Mutating a nanobody against the bacterial protein YffB

The starting design was a 121-residue nanobody (VHH) modelled against YffB, a protein from Pseudomonadota. Every structure and binding outcome below was computed, and none was measured.

Target sequence: MTQIFGIKNCDTIKKAKKWLDENQVEYTFHDYRVDGLDRNWLEKTESQLGWEKLLNQRGTTFRQLSDEQKHNLDRESAIELMLSAPAMIKRPVLIHNEQYFLGFKPADYEVIFNS

Starting design: EVQLVESGGRLVRTGGSLRLSCAASGRTFGVRFMGWFRQAPGKEREVVAAIVLSSGNAWHADFVKGRFTISRDNAKNTVYLQMNSLKPEDTAVYYCAADRLFSLTEGYDYWGQGTQVTVSS

Modelled complex:
């Protein structure tokens, strides 16, 4: 079972979907802005991937945070930030056979899916 | 919190074979990916092979395909690199690396100290 999570209009999501389609992988896509973002799901995802890697600290949304918010990051505050602004979640999150992966590169997916 | 110890590096002749081992210890739960890297003097460290521990799916760099094989023994928290048909160009320090996130190109959280492989002509 294969699921990818993110935001529909992201270039990286479009590339991941194209790769999955071209490789005939059956998958579902979950758009945080359309389908919602569940706290329990995010907490589970964080436990698998780590908040430091999961939080997108290079995007515009993160850069607009106050200096105090940026300096006082921990697991709990990172989860709250991602819940309030899903654009701060690195994307895609891939769940394949109950294993969690983050980001998209064709070479990584070739290994993950053994293609 | 994860410690990686490589072993098996030594001097071998061209055309020879060698098997490297990397044992992981410490808080190894959640380690999902392990790989072998190498660094020759004056060169950048480069990925040689990688394995997804849960599935056993493996990747090998083109310059070692057909000659090197990565494998794992999850019961021993160990990965191996079987190196056949060795060439002088394979001379390098070989490093084991591990991470919670699978990526062939991103940084890895845990690194071993390295083991020297020298291939003589």
């Amino acid at each position: 079972m294969t699921q990818i999570f993110g935001i529909k209009n992201c270039d990286t999501i479009k590339k991941a979907k194209k790769w999955l389609d071209e490789n005939q992988v059956e998958y579902t896509f979950h758009d945080y802005r359309v389908d919602g973002l569940d706290r329990n799901w995010l907490e589970k995802t964080e436990s698998q991937l780590g908040w430091e890697k999961l939080l997108n600290q290079r995007g515009t949304t993160f850069r607009q945070l106050s200096d105090e918010q940026k300096h006082n990051l921990d697991r709990e505050s990172a989860i709250e930030l991602m819940l309030s602004a899903p654009a701060m979640i690195k994307r895609p999150v891939l769940i394949h056979n109950e294993q969690y992966f983050l980001g998209f590169k064709p070479a990584d997916y070739e290994v993950i899916f053994n293609s | 919190e994860v410690q990686l110890v490589e072993s098996g590096g030594r001097l071998v002749r061209t055309g020879g074979s060698l098997r490297l081992s990397c044992a992981a210890s410490g808080r190894t739960f959640g380690v999902r990916f392990m790989g072998w890297f190498r660094q020759a003097p004056g060169k950048e460290r480069e990925v040689v092979a990688a394995i997804v521990l849960s599935s056993g799916n493996a990747w090998h760099a083109d310059f070692v395909k057909g000659r090197f094989t990565i494998s794992r023994d999850n019961a021993k928290n160990t990965v191996y690199l079987q190196m056949n048909s060795l060439k002088p160009e394979d001379t390098a320090v070989y490093y084991c690396a591990a991470d919670r996130l699978f990526s062939l190109t991103e940084g890895y959280d845990y690194w071993g100290q390295g083991t020297q492989v020298t291939v003589s002509s």

Numbering runs sequentially along each chain and follows no antibody scheme. In the binder's CDR3, Leu101 lay against target Leu49, Lys53 and Leu102, while Phe102 sat among target Phe101, Asp108, Val111 and Ile112. Binder Glu106 and Asp109 formed salt bridges with target Lys105 and Lys53, respectively. From CDR1, Arg32 hydrogen-bonded to target Gln99, and from CDR2, Asn57 and Trp59 met target Val111.

In step 1, introducing F102M was a large predicted setback for binding. Binder Phe102 had filled a mostly hydrophobic patch, and with methionine the complex could not be modelled reliably. A flexible chain was probably a poor substitute for the flat ring there.

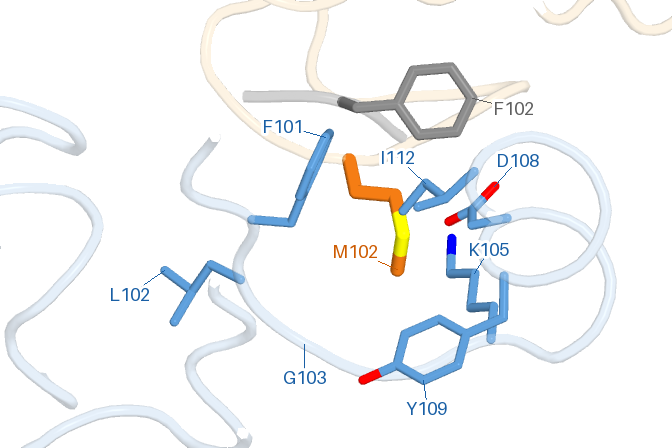
F102M, with the old side chain gray, the new one orange and target residues including Phe101, Asp108 and Ile112 blue. Throughout, dashed lines are the polar contacts of just the one model drawn; only those that persist from model to model count as bonds in the text.

In step 2, according to the model, L104F sharply decreased binding. Binder Leu104 had rested against target Ala107, with its backbone hydrogen-bonded to target Asp108. The variant had no dependable placement, perhaps because the ring was too bulky beside that helix.

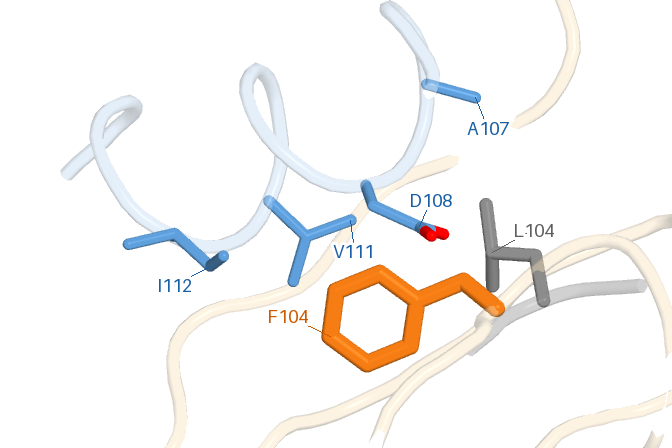
L104F beside target Ala107, Asp108 and Val111.

In step 3, introducing G30N raised predicted affinity, and the variant became the baseline. Neither residue held a steady contact with the target from this CDR1 position, so the contacts did not explain the gain.

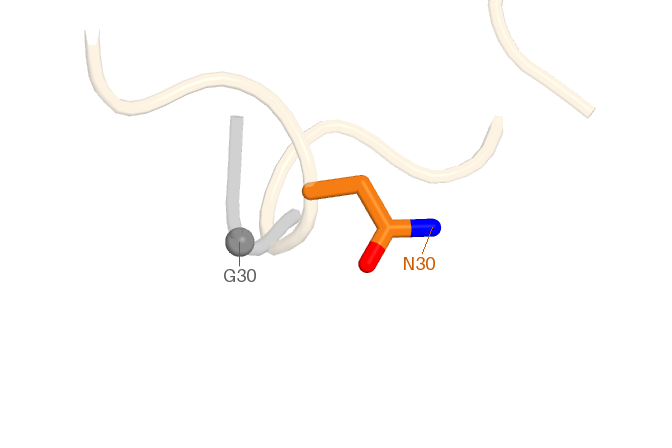
G30N, with no target residue near enough to draw.

Under F33M/D99R, step 4, the modelled interaction was strongly disfavoured. Binder Phe33 had contacted target Phe101, and binder Asp99 had paired with target Lys53. No trustworthy complex emerged. Putting arginine near lysine may have caused repulsion, but the loss of the ring could also have mattered.

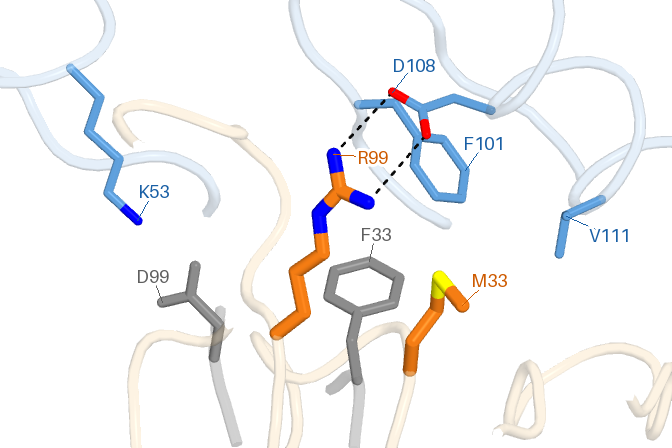
F33M/D99R with target Lys53 and Phe101.

Step 5, F102G, was likely a large setback. Glycine removed the side chain that lay against target Phe101, Val111 and Ile112, and the binder's position became uncertain. As in step 1, this baseline seemed to depend on the ring.

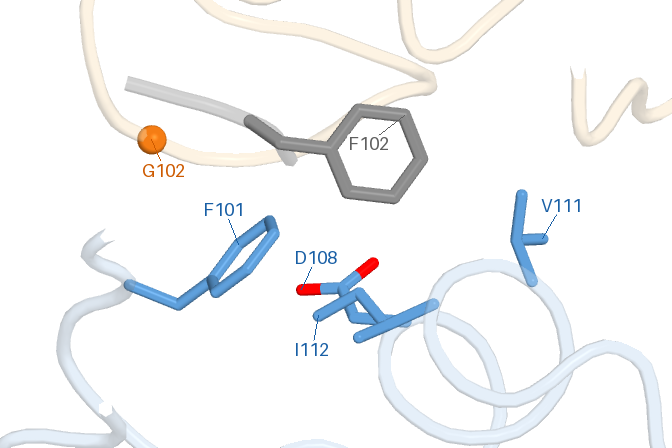
F102G laid onto the earlier design's pose, with target Phe101, Asp108, Val111 and Ile112.

With L101G, step 6, predicted association was strongly favoured over the baseline, and the mutation was kept. The leucine side chain had pressed against target Lys53 and Leu102, whereas glycine made a backbone-to-backbone hydrogen bond with that Leu102. Removing the side chain probably let the loop approach the target strand. Binder Asn30 gained a hydrogen bond to the target Ser47 backbone, and binder Arg32 engaged target Gln99 and Tyr100. Meanwhile, binder Phe102 left target Phe101 and Asp108.

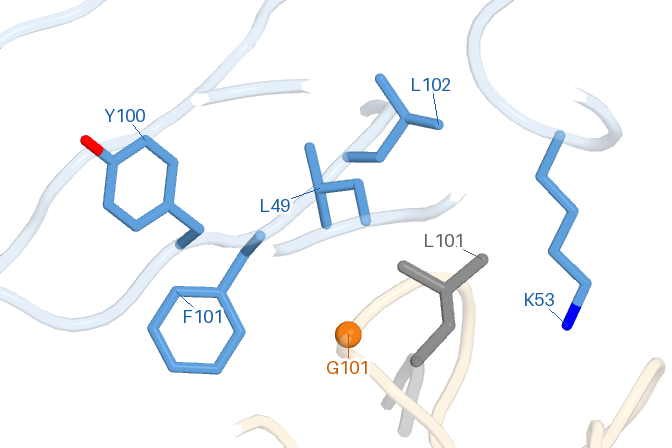
L101G among target Leu49, Lys53 and Leu102.

Introduced in step 7, Y108F/D109G was a major setback for predicted binding. Binder Tyr108 had only grazed target Lys53, while binder Asp109 had formed a salt bridge with it. The variant could not be placed with confidence. The lost charge was the likelier cause, although neither mutation was tried alone.

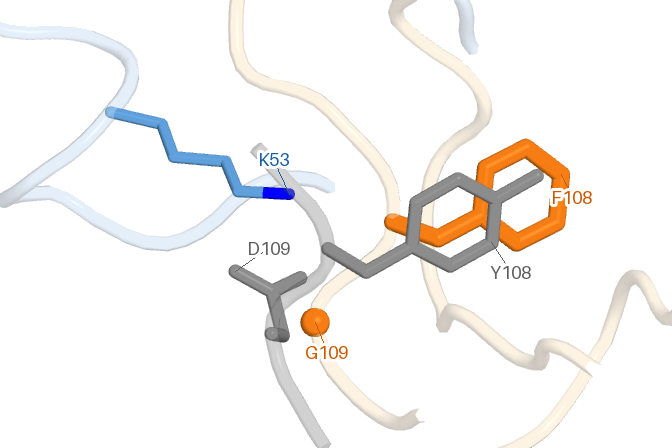
Y108F/D109G beside target Lys53.

In step 8, the model indicated that E106D/Y108H decreased binding. The shorter aspartate kept the salt bridge to target Lys105, and histidine lost tyrosine's faint contact with target Lys53. That lysine also lost its bonds to binder Asp99 and the Gly107 backbone, which may have outweighed new contacts around target Gln48 and Leu49.

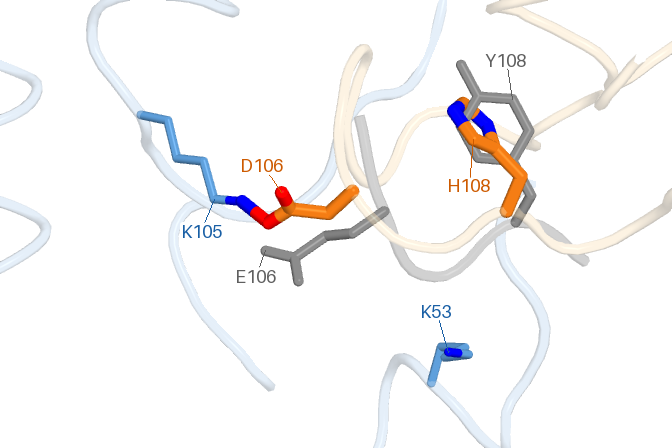
E106D/Y108H with target Lys53 and Lys105.

In step 9, introducing R100N greatly lowered predicted affinity. Binder Arg100 had lain against target Leu49, and asparagine gave no reliable complex. The short, polar amide probably could not replace the long aliphatic stretch of arginine.

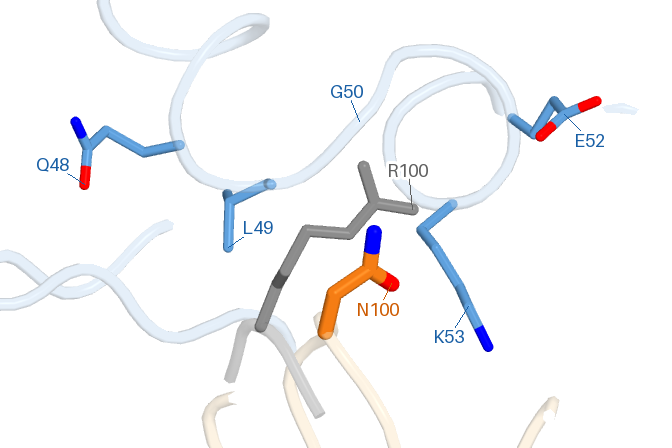
R100N near target Leu49, Glu52 and Lys53.

Under S103T, step 10, the computed interaction was heavily disfavoured. Binder Ser103 had hydrogen-bonded to target Lys105, but threonine merely brushed target Lys53. Binder Phe102 returned to target Phe101 and Asp108, and binder Arg32 lost bonds to target Gln48 and Gln99. The added methyl branch apparently upset the arrangement reached in step 6.

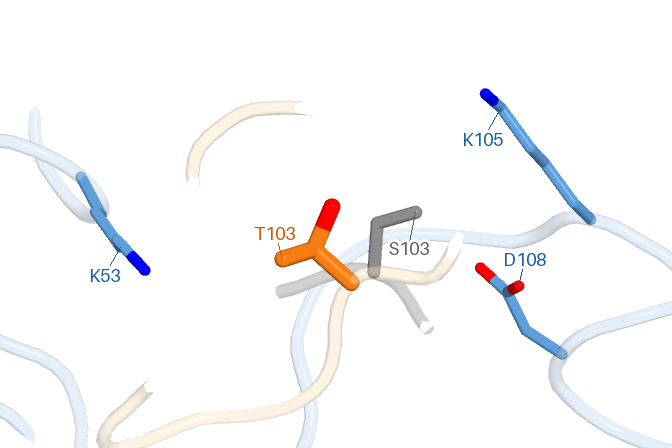
S103T with target Lys53, Lys105 and Asp108.

Step 11, F33M/F102K, was likely a severe setback. Binder Phe33 had covered target Phe101 and Ile112, and binder Phe102 had by now settled against target Lys53 and Leu102. The variant found no convincing position. Lost aromatic packing, repulsion between lysines, or both could have been responsible.

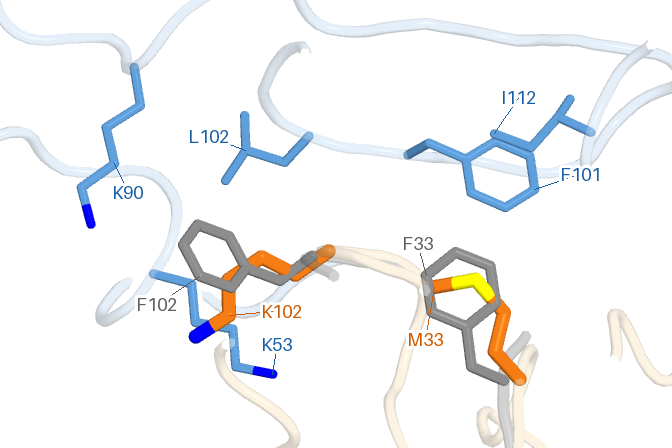
F33M/F102K with target Lys53, Phe101, Leu102 and Ile112.

For S54D/F102T, step 12, predicted association was disfavoured relative to the baseline. Aspartate touched target Gln99 as serine had, and threonine stayed against target Lys53 and Leu102, adding a hydrogen bond to the lysine. The cost may have arisen at binder Arg32, which lost contacts with target Gln48 and Tyr100.

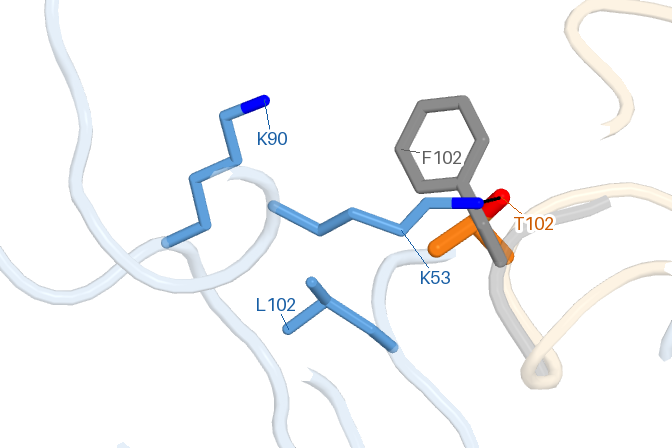
F102T beside target Lys53, Lys90 and Leu102.

Introduced in step 13, F29D/V52L was a predicted improvement, and both mutations entered the baseline. Binder Phe29 had only skimmed target Ser47 and Gln48, and aspartate made no lasting contact. Leucine kept valine's contacts with target Val111 and Ile112 and also reached target Phe101. New hydrogen bonds joined binder Asn30, Arg32 and Ser103 to target Gln48, Tyr100 and Asp108, respectively, though binder Trp59 left target Val111. Fuller hydrophobic packing was a plausible reason for the gain, but neither mutation was isolated.

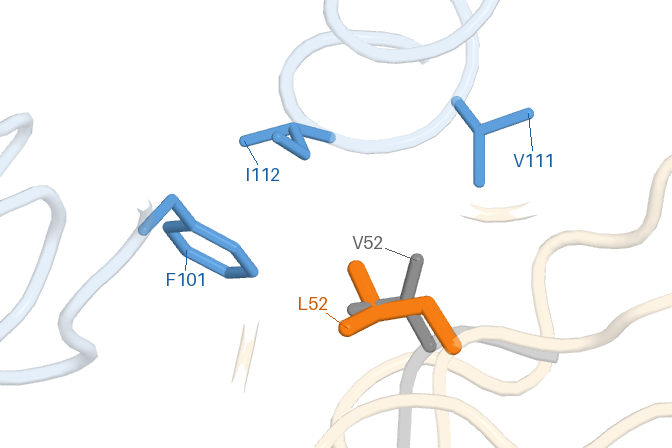
V52L against target Phe101, Val111 and Ile112.

In step 14, according to the model, N57Y greatly decreased binding. Binder Asn57 had hydrogen-bonded to the backbone of target Val111 and Asn114, at the end of a helix. Tyrosine left the complex unresolved, probably because its large ring could not fit where the compact amide had.

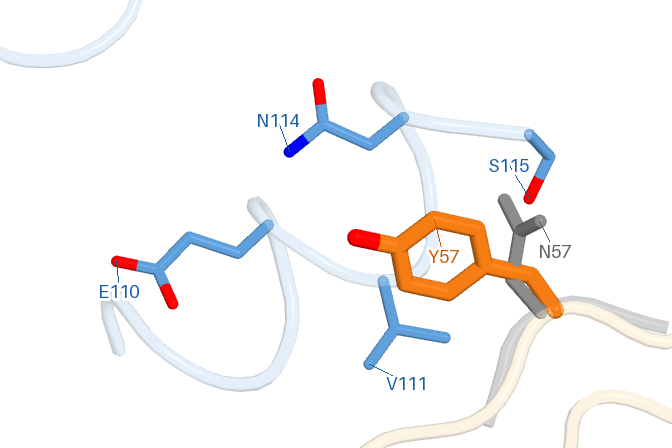
N57Y near target Glu110, Val111 and Asn114.

In step 15, introducing F102G kept predicted affinity about level, and the baseline stood. The ring had leaned on target Lys53 and Leu102, which glycine scarcely reached. The same mutation had been very costly in step 5, so the ring appeared to have become dispensable after leaving the hydrophobic patch that binder Phe33 and Leu52 now covered.

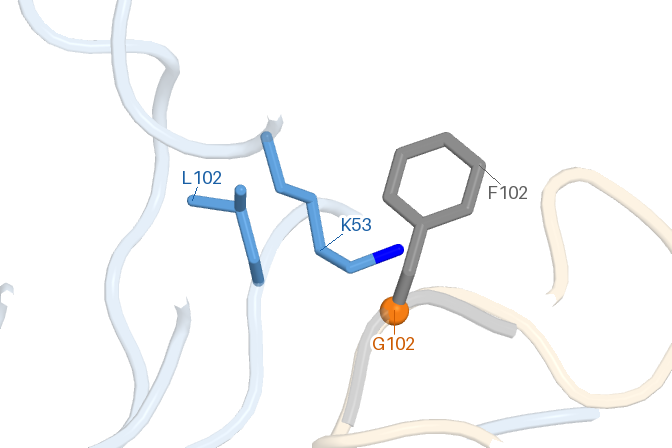
F102G beside target Lys53 and Leu102.

Under G101M, step 16, the predicted interaction was strongly disfavoured. Methionine lay against target Lys53 and Leu102, much as the original leucine had, and the backbone hydrogen bond disappeared. Binder Asn30 also lost its hold on target Ser47 and Gln48. This supported the inference that a bulky side chain here kept the loop off the strand.

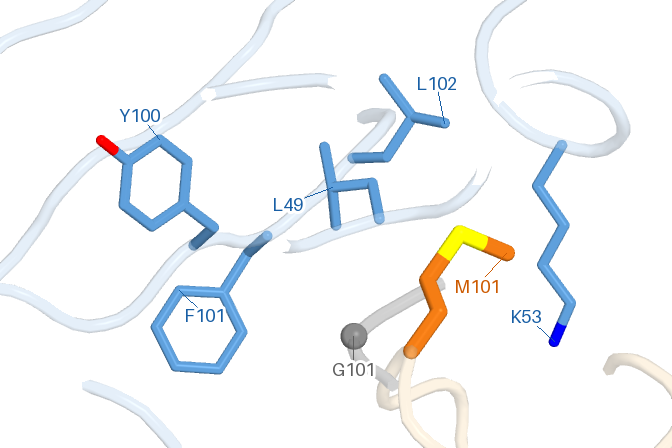
G101M among target Leu49, Lys53 and Leu102.

Step 17, S103R, was likely a large setback. Binder Ser103 had hydrogen-bonded to target Asp108, and although arginine could in principle pair with that acid, no credible complex resulted. Taken with S103T, this suggested little room for anything larger than serine.

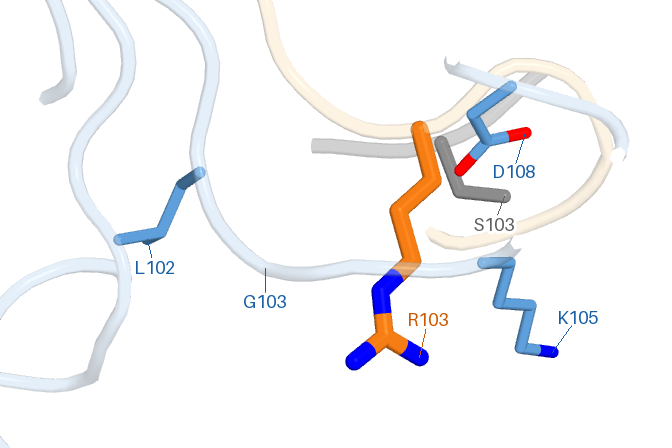
S103R near target Leu102, Lys105 and Asp108.

With S54Y, step 18, modelled association was on par with the baseline, which was retained. Tyrosine turned a marginal contact with target Gln99 into a fuller one, but extra packing against this polar residue seemed to offer little.

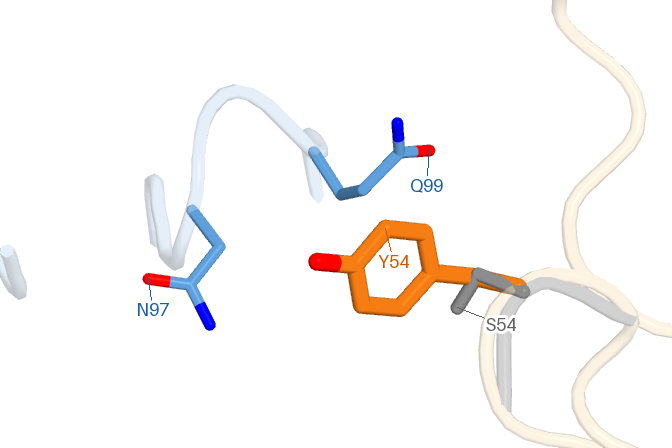
S54Y beside target Asn97 and Gln99.

Introduced in step 19, R32Q/N57S was a setback for predicted binding. Serine preserved asparagine's hydrogen bonds to the backbone of target Val111 and Asn114. Glutamine still bonded to target Gln99 and Tyr100 but lost arginine's bonds to target Gln48, and binder Asn30 lost its bond there too. The contacts pointed to glutamine's shorter reach, though the pairing left that uncertain.

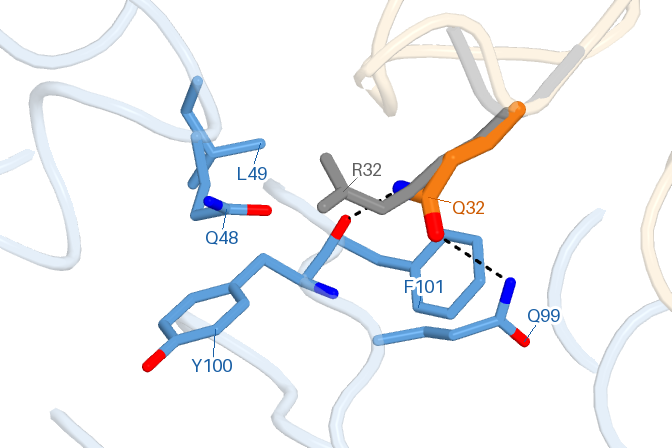
R32Q with target Gln48, Gln99, Tyr100 and Phe101.

The best design overall was the baseline from step 13, carrying F29D/G30N/V52L/L101G. It was predicted to bind far better than the start, and its interface was modelled with confidence.

Final design: EVQLVESGGRLVRTGGSLRLSCAASGRTDNVRFMGWFRQAPGKEREVVAAILLSSGNAWHADFVKGRFTISRDNAKNTVYLQMNSLKPEDTAVYYCAADRGFSLTEGYDYWGQGTQVTVSS

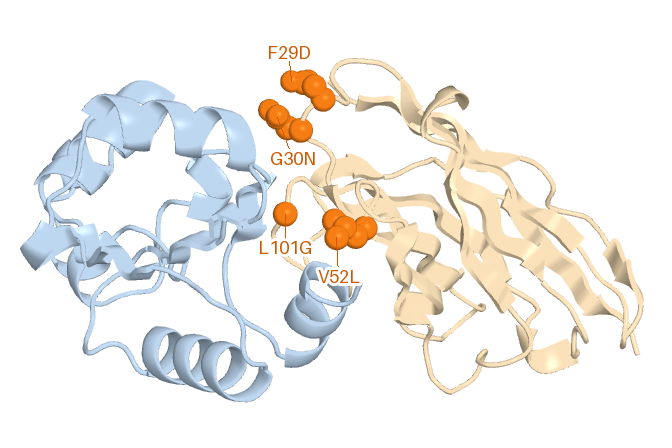
The whole final complex, with the target pale blue, the binder pale orange and side chains that differ from the start as orange spheres.

Against this target, the predictions favoured a binder that brought its CDR3 backbone up to the strand at target Leu102, with glycine at binder position 101 and a small serine at 103. They favoured hydrophobic cover of target Phe101, Val111 and Ile112, supplied by binder Phe33 and Leu52, with binder Leu104 alongside the helix. In that arrangement, the ring of binder Phe102 mattered little, as did added bulk at binder position 54.

Around this core, the preferred design placed acids opposite the target's lysines: binder Asp99 and Asp109 at Lys53, and binder Glu106 at Lys105. It used the long binder Arg32 to span target Gln48 and the strand, binder Arg100 to cover target Leu49, and the compact amides of binder Asn30 and Asn57 to bond with target backbone. The predictions argued against added bulk at binder positions 57, 101, 103 and 104 and against shortening binder Arg100. Less directly, through paired mutations, they also argued against giving up binder Arg32, Phe33 or the acids facing target Lys53.